Nanobody substitutions against a TonB C-terminal domain-containing protein

The starting design was a nanobody of 116 residues, set against the strands and neighbouring loops of a TonB C-terminal domain-containing protein from Actinomycetota. The target sequence may represent just one domain of that protein.

Target sequence: MTGALLAAVLAVPLPAAEPRPEPVRCPQGAADCEAVSGRIVFVERVDPDGDGDLHVVVTAGSITGPGLTAIDVRKGLRPKRDPSIGDRASAAGPVQTGSYGQQQIHALRFRVER

Starting nanobody: EVQLVESGGGQVETGGSLRLSCQASGSTIIRYLLAWFRQRPGKEREFVATIAGARGFTTYGSSVKGRFTISRDNAKSTVYLQMNSLKPEDTAVYYCYALRYRRESWGQGTQVTVSS

Folding the sequences together gives this model.
């Protein structure tokens, strides 16, 4: 009896793209609130002001520069694991001038998509 | 705080290539967000490319992706923009940009002109 070996070509399909979470939105009634969603291109964990905030820059909007938006994430809003360059993030909150004159979103809502 | 000086601009024919340089004096650039922006005639300044992080993660504007390459030489404190397959719509003043410690620095710009 001759057994035939099935040569299974393991075609591992690329995983189907999971649905992306909805980007965060400004709270209803929030004055001067802006929302952005984009690719993280910079993360600063050490703040020269010493306030413990996370500073994140995304390629979205033009709050800080053309096509770039800096996001200040207060200590209480930081994810359990900080985001990395290359992740996506969304943020919503008032636009404020930071300690060094940079226009930024001071996040009331912040979400990272890994 | 960091001073940025662009060079390498000039005139080039459609389909040509050009390499821009940006010298970042007085700084170790590996810890910066580094970028190129441009301002086309009559347009607002726009994002071109970024490089950041120890691994050198890059992003590109949609109109330049696949044609332009941002890079850096950390030992020389220099950022580059290799521009290939140039088109007349790439005619602009190109600006080097650096961000660290929540402070931005801009170069004074270098002109690139792409003739038909």
């Amino acid at each position: 009896m001759t057994g035939a070996l099935l040569a299974a070509v393991l075609a591992v399909p690329l995983p189907a793209a999971e649905p992306r979470p909805e980007p965060v939105r400004c709270p209803q009634g929030a004055a001067d609130c802006e929302a952005v969603s984009g690719r993280i291109v910079f993360v600063e964990r050490v703040d020269p002001d010493g306030d413990g905030d996370l500073h994140v820059v995304v390629t979205a909007g033009s709050i800080t520069g053309p096509g770039l938006t800096a996001i200040d994430v207060r200590k209480g809003l930081r994810p359990k694991r900080d985001p990395s360059i290359g992740d996506r993030a969304s943020a919503a909150g008032p636009v404020q001038t930071g300690s060094y004159g940079q226009q930024q979103i001071h996040a009331l809502r912040f979400r990272v998509e890994r | 705080e960091v001073q940025l000086v662009e060079s390498g601009g000039g005139q080039v024919e459609t389909g040509g290539s050009l390499r821009l340089s940006c010298q970042a004096s007085g700084s170790t650039i590996i810890r910066y967000l580094l970028a190129w922006f441009r301002q086309r005639p009559g347009k607002e300044r726009e994002f071109v490319a970024t490089i950041a992080g120890a691994r050198g993660f890059t992003t590109y504007g949609s109109s330049v992706k696949g044609r332009f390459t941002i890079s850096r030489d950390n030992a020389k404190s220099t950022v580059y923009l290799q521009m290939n397959s140039l088109k007349p719509e790439d005619t602009a003043v190109y600006y080097c940009y650096a961000l660290r410690y929540r402070r931005e620095s801009w170069g004074q710009g270098t002109q690139v002109t792409v003739s038909s």

Residues are numbered sequentially along each chain, without an antibody numbering scheme. The nanobody's L33, in CDR1, rested on a hydrophobic patch formed by target V41, F42 and V57. CDR2 lay against target V41 and the region around I85, while framework residue F37 covered target P66 and L68. CDR3 ran from target F42 into more polar territory, where its backbone hydrogen-bonded to target E44.

Every structure and outcome described here was computed, and none was tested in the laboratory. Each round altered the reference, meaning the best design up to that point, and was compared with it.

Round 1 made the substitution L33→P in CDR1, where leucine had touched target V41, F42 and V57. The variant scored far below the reference, and the model could not place it reliably on the target. Proline has less reach than leucine and lacks a backbone NH, so it may have both uncovered the patch and disturbed the local fold.

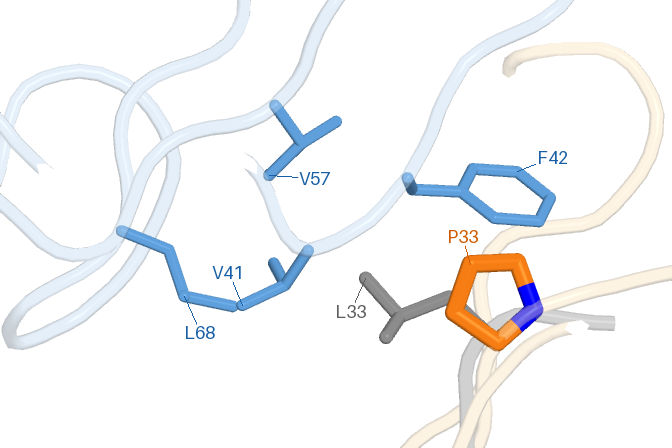
L33→P, overlaid on the earlier design's pose, with the old side chain in gray, the new one in orange and target V41, F42, V57 and L68 in blue. Throughout, dashed lines are the polar contacts of just the one model drawn; some don't hold up in repeat predictions, and the text doesn't count them.

Round 2 combined R31→N in CDR1 with A52→E in CDR2. The arginine had only grazed target F42, and the alanine had lain lightly against target V41, F42 and I85. Together the substitutions are expected to reduce affinity greatly. No dependable binding position emerged. A carboxylate would be costly to bury among those nonpolar residues, which makes E52 a plausible cause, although neither change was tried alone.

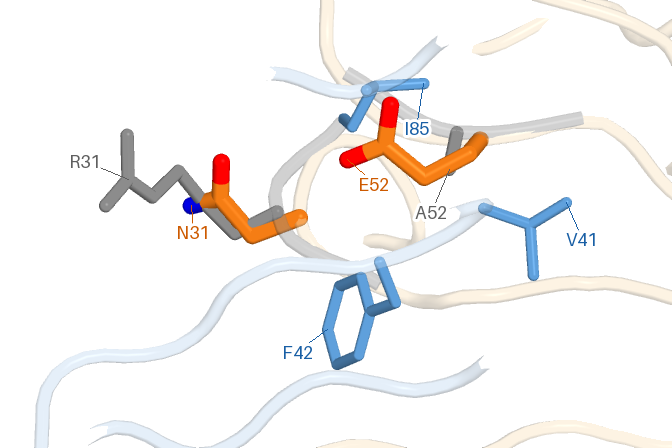
A52→E and R31→N with target V41, F42 and I85.

Round 3 tried Y101→K in CDR3. The tyrosine had leaned on target P48 while its backbone hydrogen-bonded to target E44. This design scored below the reference. Lysine kept the hydrogen bond, which needs no particular side chain, but lost the contact with P48. A flexible, charged side chain may have suited the spot less well than a hydrophobic one.

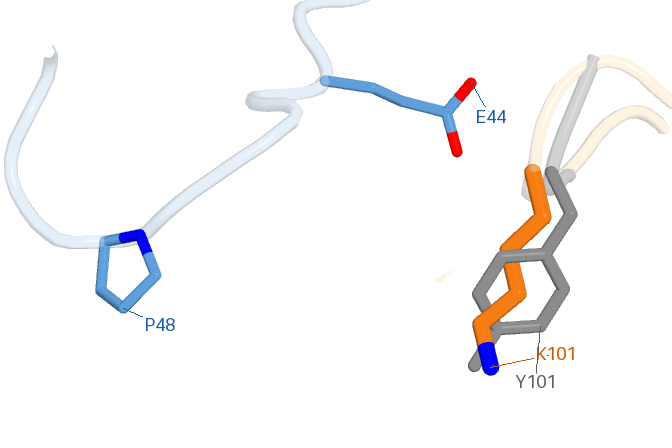
Y101→K beside target E44 and P48.

In round 4, L33→H replaced the leucine lying on target V41, F42 and V57. A large drop in affinity was predicted, and the nanobody's placement became uncertain. Histidine's rigid, polar ring was probably a poor match for a surface made of hydrocarbon side chains.

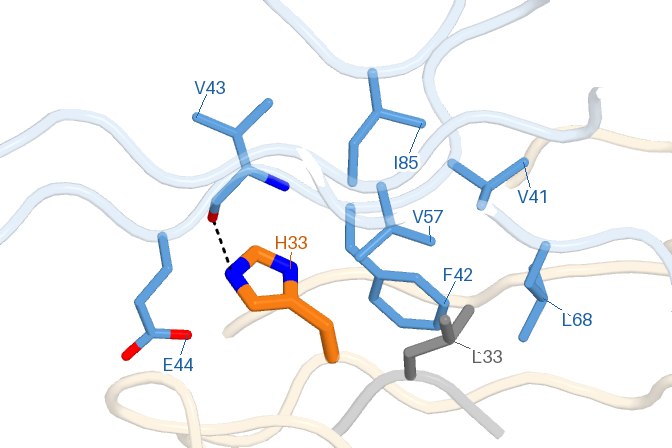
L33→H among target residues including V41, F42, V57 and L68.

Round 5 introduced Y101→L, again removing the ring that touched target P48 at the position whose backbone bonded to target E44. The variant scored about level with the reference and was not kept. The backbone bond survived, the P48 contact disappeared, and the nanobody's R103 gained a hydrogen bond to target Y100. Since leucine also gave up P48, that loss alone seems unlikely to explain the result with lysine. Leucine's hydrophobic character or the new bond may have made the difference.

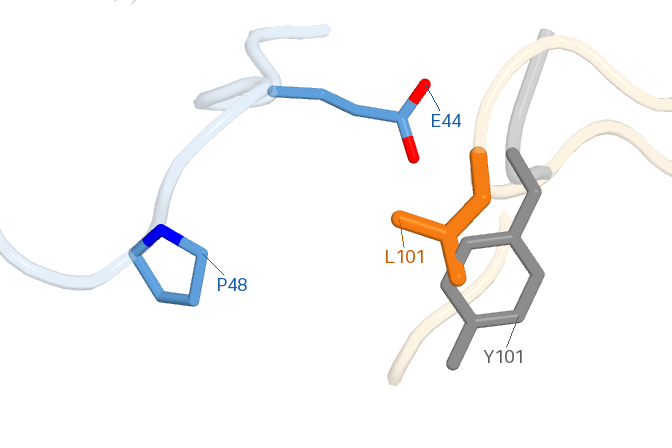
Y101→L beside target E44 and P48.

Round 6 paired R31→F in CDR1 with E104→Q in CDR3. R31 had brushed target F42, and E104 had hydrogen-bonded to target Q102. Predicted affinity was essentially unchanged, so the reference stayed. The phenylalanine remained at the fringe of target F42, while the glutamine bonded to the backbone of target T64 instead of to Q102. One polar contact had apparently been traded for another of similar worth.

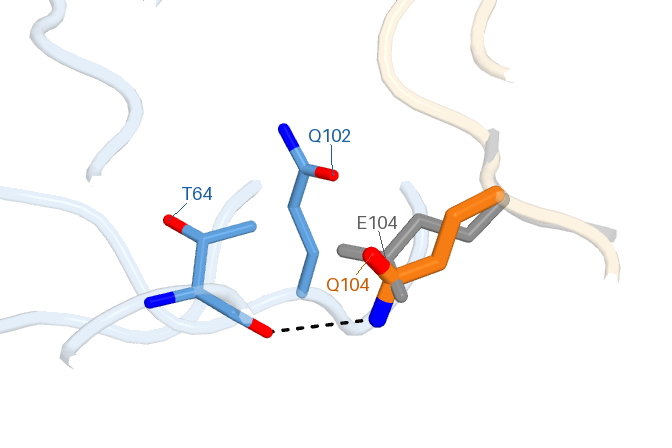
E104→Q with target T64 and Q102.

Round 7 changed a CDR2 residue that made only slight contact with target V41, through T50→N. The result scored far below the reference, with no trustworthy model of the complex. So light a contact hardly explains this. Threonine's branched shape may have supported the nanobody's own strand, or a polar amide may have been unwelcome beside the valine.

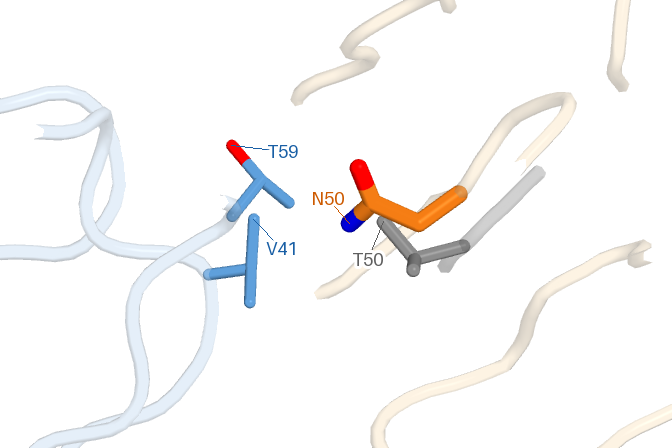
T50→N near target V41 and T59.

Round 8 made R102→G in CDR3. The arginine had formed salt bridges with target D47 and D72, lain against target D47 and H55, and hydrogen-bonded through its backbone to target E44. The variant scored above the reference and took its place. Glycine made only faint contact with target E44, H55, Y100 and Q102, so the contacts do not account for the gain. Perhaps it let the loop relax, or the salt bridges had never repaid the cost of immobilising an arginine and stripping water from the charges.

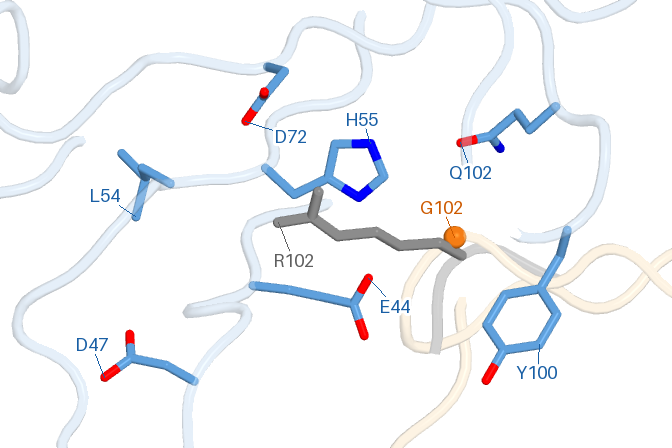
R102→G among target residues including E44, D47, H55 and D72.

Round 9, starting from the design with G102, tried L99→M at a CDR3 position that rested on target F42. This substitution is expected to enhance affinity, and it was carried forward. Methionine kept the F42 contact. Elsewhere, the nanobody's Y101 reached target V46 and its E104 regained the hydrogen bond to target Q102, while its L33 slipped off target V41. An unbranched, flexible side chain may have kept the site hydrophobic while allowing CDR3 to settle better.

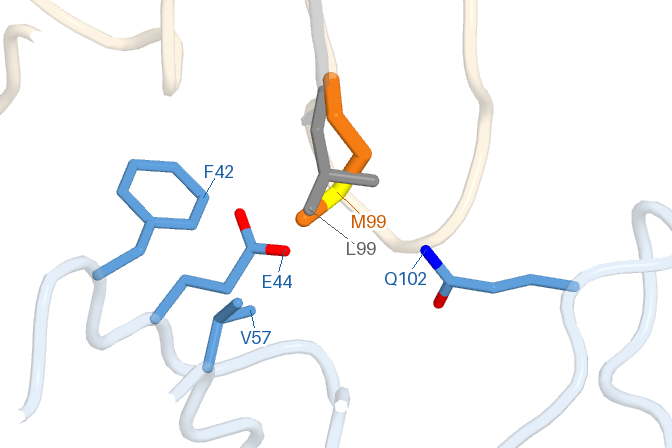
L99→M with target F42, E44, V57 and Q102.

Round 10 brought together F57→S in CDR2 and E104→Q in CDR3. The phenylalanine had covered target I85 and G86, and the glutamate had lain against target Q102 and hydrogen-bonded to it. The pair scored above the reference, and both substitutions were kept. Serine still touched target I85, while glutamine rested on target T64 and bonded to its backbone. The nanobody's L33 returned to target V41, its Y97 met target L68, and its M99 moved from target F42 to V57. These shifts suggest a small reseating of the interface. Neither substitution can take the credit alone, and E104→Q had brought no gain with a different partner in round 6.

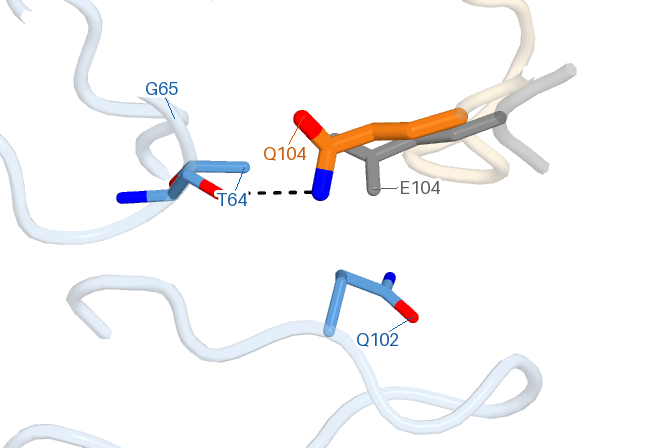
E104→Q with target T64, G65 and Q102.

Round 11 tested G53→R in CDR2, where glycine had only skimmed target I85. The change is expected to reduce affinity sharply. Arginine found no consistent partner on the target. The nanobody's T50 gained contact with target V41, but its L33 lost V41 and its A52 lost target F42. The loop may have needed glycine's small size or backbone freedom to hold those neighbours in place.

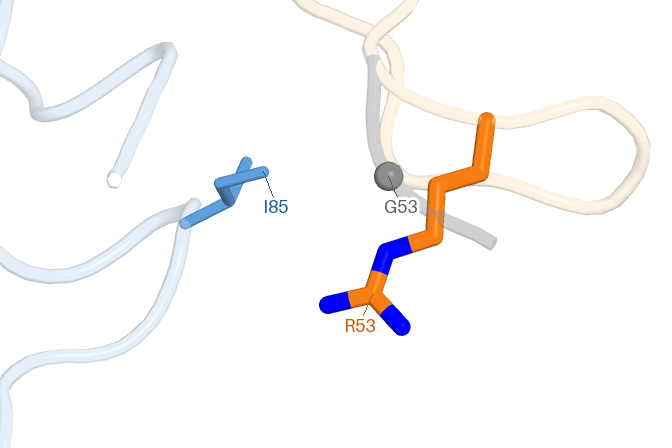
G53→R near target I85.

In round 12, L33→T in CDR1 accompanied Y101→K in CDR3. The leucine had been touching target V41 and F42, and the tyrosine had lain along target E44 with its backbone bonded to that residue. The design scored far below the reference and could not be positioned with confidence. Both changes were suspect, since lysine had already done poorly by itself and threonine is shorter and more polar than leucine.

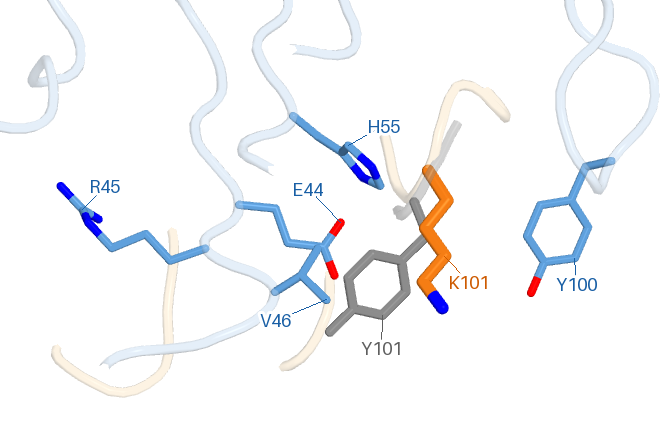
Y101→K with target E44, R45, V46, H55 and Y100.

Round 13 made S57→V in the nanobody's CDR2, at the serine touching target I85. It scored neither clearly above nor clearly below the reference, so serine stayed. Valine made the same contact, suggesting that this position accepted a small side chain whether polar or nonpolar.

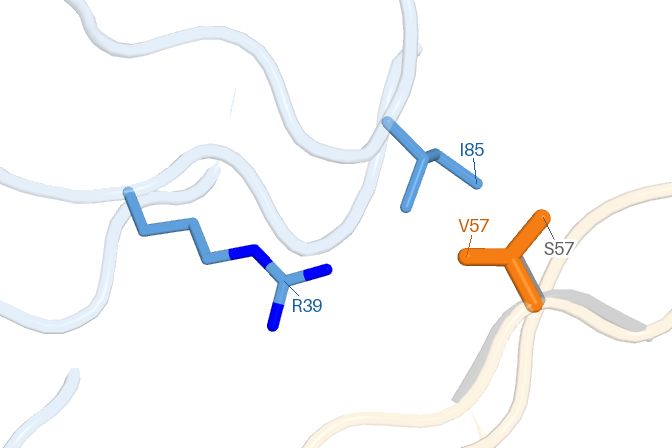
The nanobody's S57→V beside target R39 and I85.

Round 14 combined L33→R with Y101→N, replacing the leucine on target V41 and F42 and the tyrosine that lay against, and was backbone-bonded to, target E44. Affinity was predicted to fall steeply, and the model gave no reliable arrangement for the complex. Putting a charge on the hydrophobic patch was a likely cause, in keeping with the other replacements of L33, but the asparagine's share could not be separated.

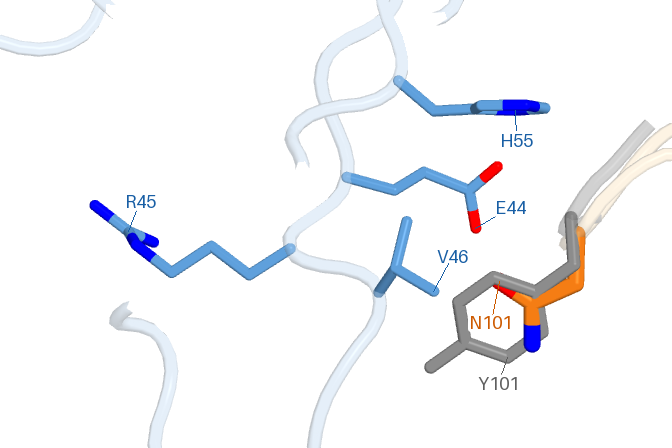
Y101→N, overlaid on the earlier design's pose, with target E44, R45, V46 and H55.

Round 15 joined T50→F in CDR2 to M99→V in CDR3. The threonine had sat at the edge of target V41, and the methionine had rested on target V57. This variant scored far below the reference, and where it would sit was unclear. Phenylalanine may have been too bulky, or valine too short to reach the patch. Both are hydrophobic, so hydrophobicity alone was apparently not enough.

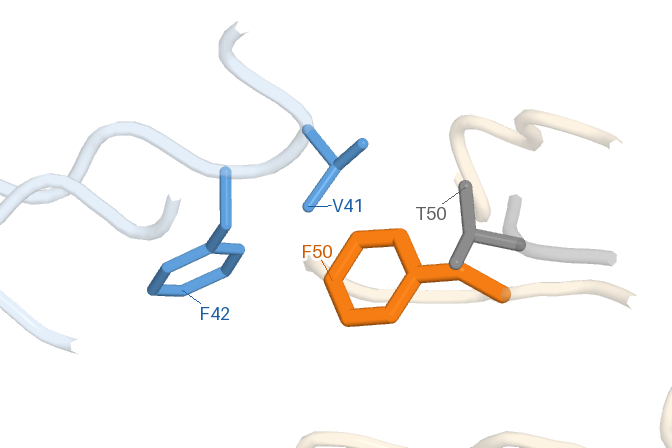
T50→F beside target V41 and F42.

Round 16 tried G53→L in CDR2 with R103→L in CDR3. The glycine had been in faint contact with target I85, and the arginine had lain against target Y100. The combination is expected to reduce affinity substantially. L103 still touched target Y100, but L53 made no lasting contact. As in round 11, the nanobody's T50 gained target V41 while its L33 lost V41 and its A52 lost target F42. Its F37 also left target P66. The repeated pattern points to the loss of glycine, though R103→L may have contributed.

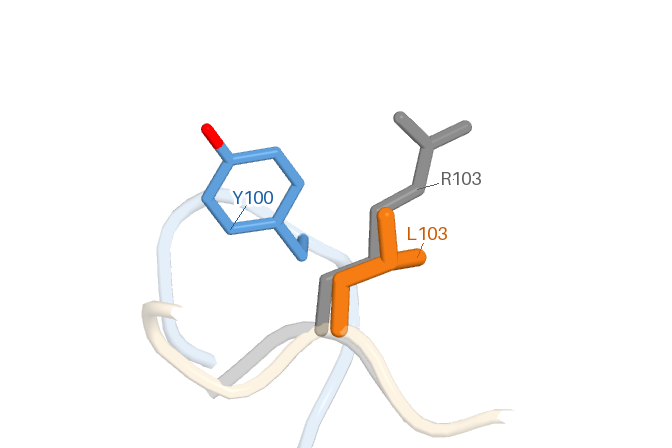
R103→L beside target Y100.

The best design overall was the one from round 10, carrying F57→S, L99→M, R102→G and E104→Q. It scored far above the starting nanobody, and its interface was modelled with confidence.

Final nanobody: EVQLVESGGGQVETGGSLRLSCQASGSTIIRYLLAWFRQRPGKEREFVATIAGARGSTTYGSSVKGRFTISRDNAKSTVYLQMNSLKPEDTAVYYCYAMRYGRQSWGQGTQVTVSS

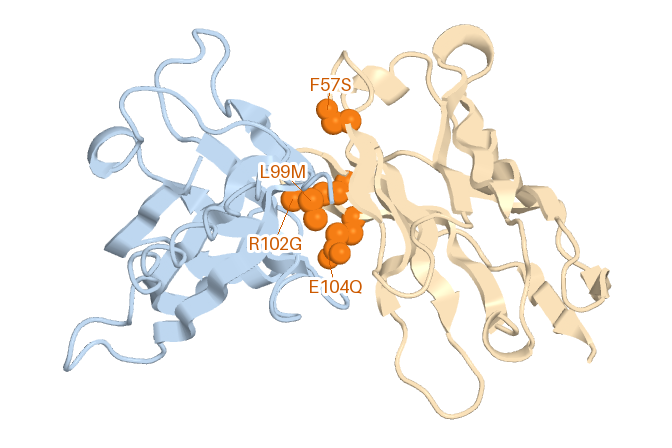
The whole final complex, with the target in pale blue, the nanobody in pale orange and the side chains that differ from the start as orange spheres.

The predictions favor a binder that covers the hydrophobic strand residues V41, F42 and V57 of the target with well-fitted nonpolar side chains. On the nanobody, that meant leucine at 33 and the flexible methionine at 99, with the small A52 and T59 alongside. A second contact area, target P66 and L68, was covered by the nanobody's F37, R45, Y97 and W106, none of which was varied.

Around that core, the predictions favor a backbone hydrogen bond from position 101 to target E44, with tyrosine or leucine as the side chain, and glycine at 102 over an arginine making salt bridges. Glutamine at 104 suited the backbone of target T64, R103 lay against target Y100, and serine or valine at 57 was enough for target I85. They argue against proline, polar or charged residues at 33, lysine at 101, and probably a charge at 52. They also favor keeping T50 and G53, since every variant that replaced either scored far below its reference, even though both touched the target only lightly.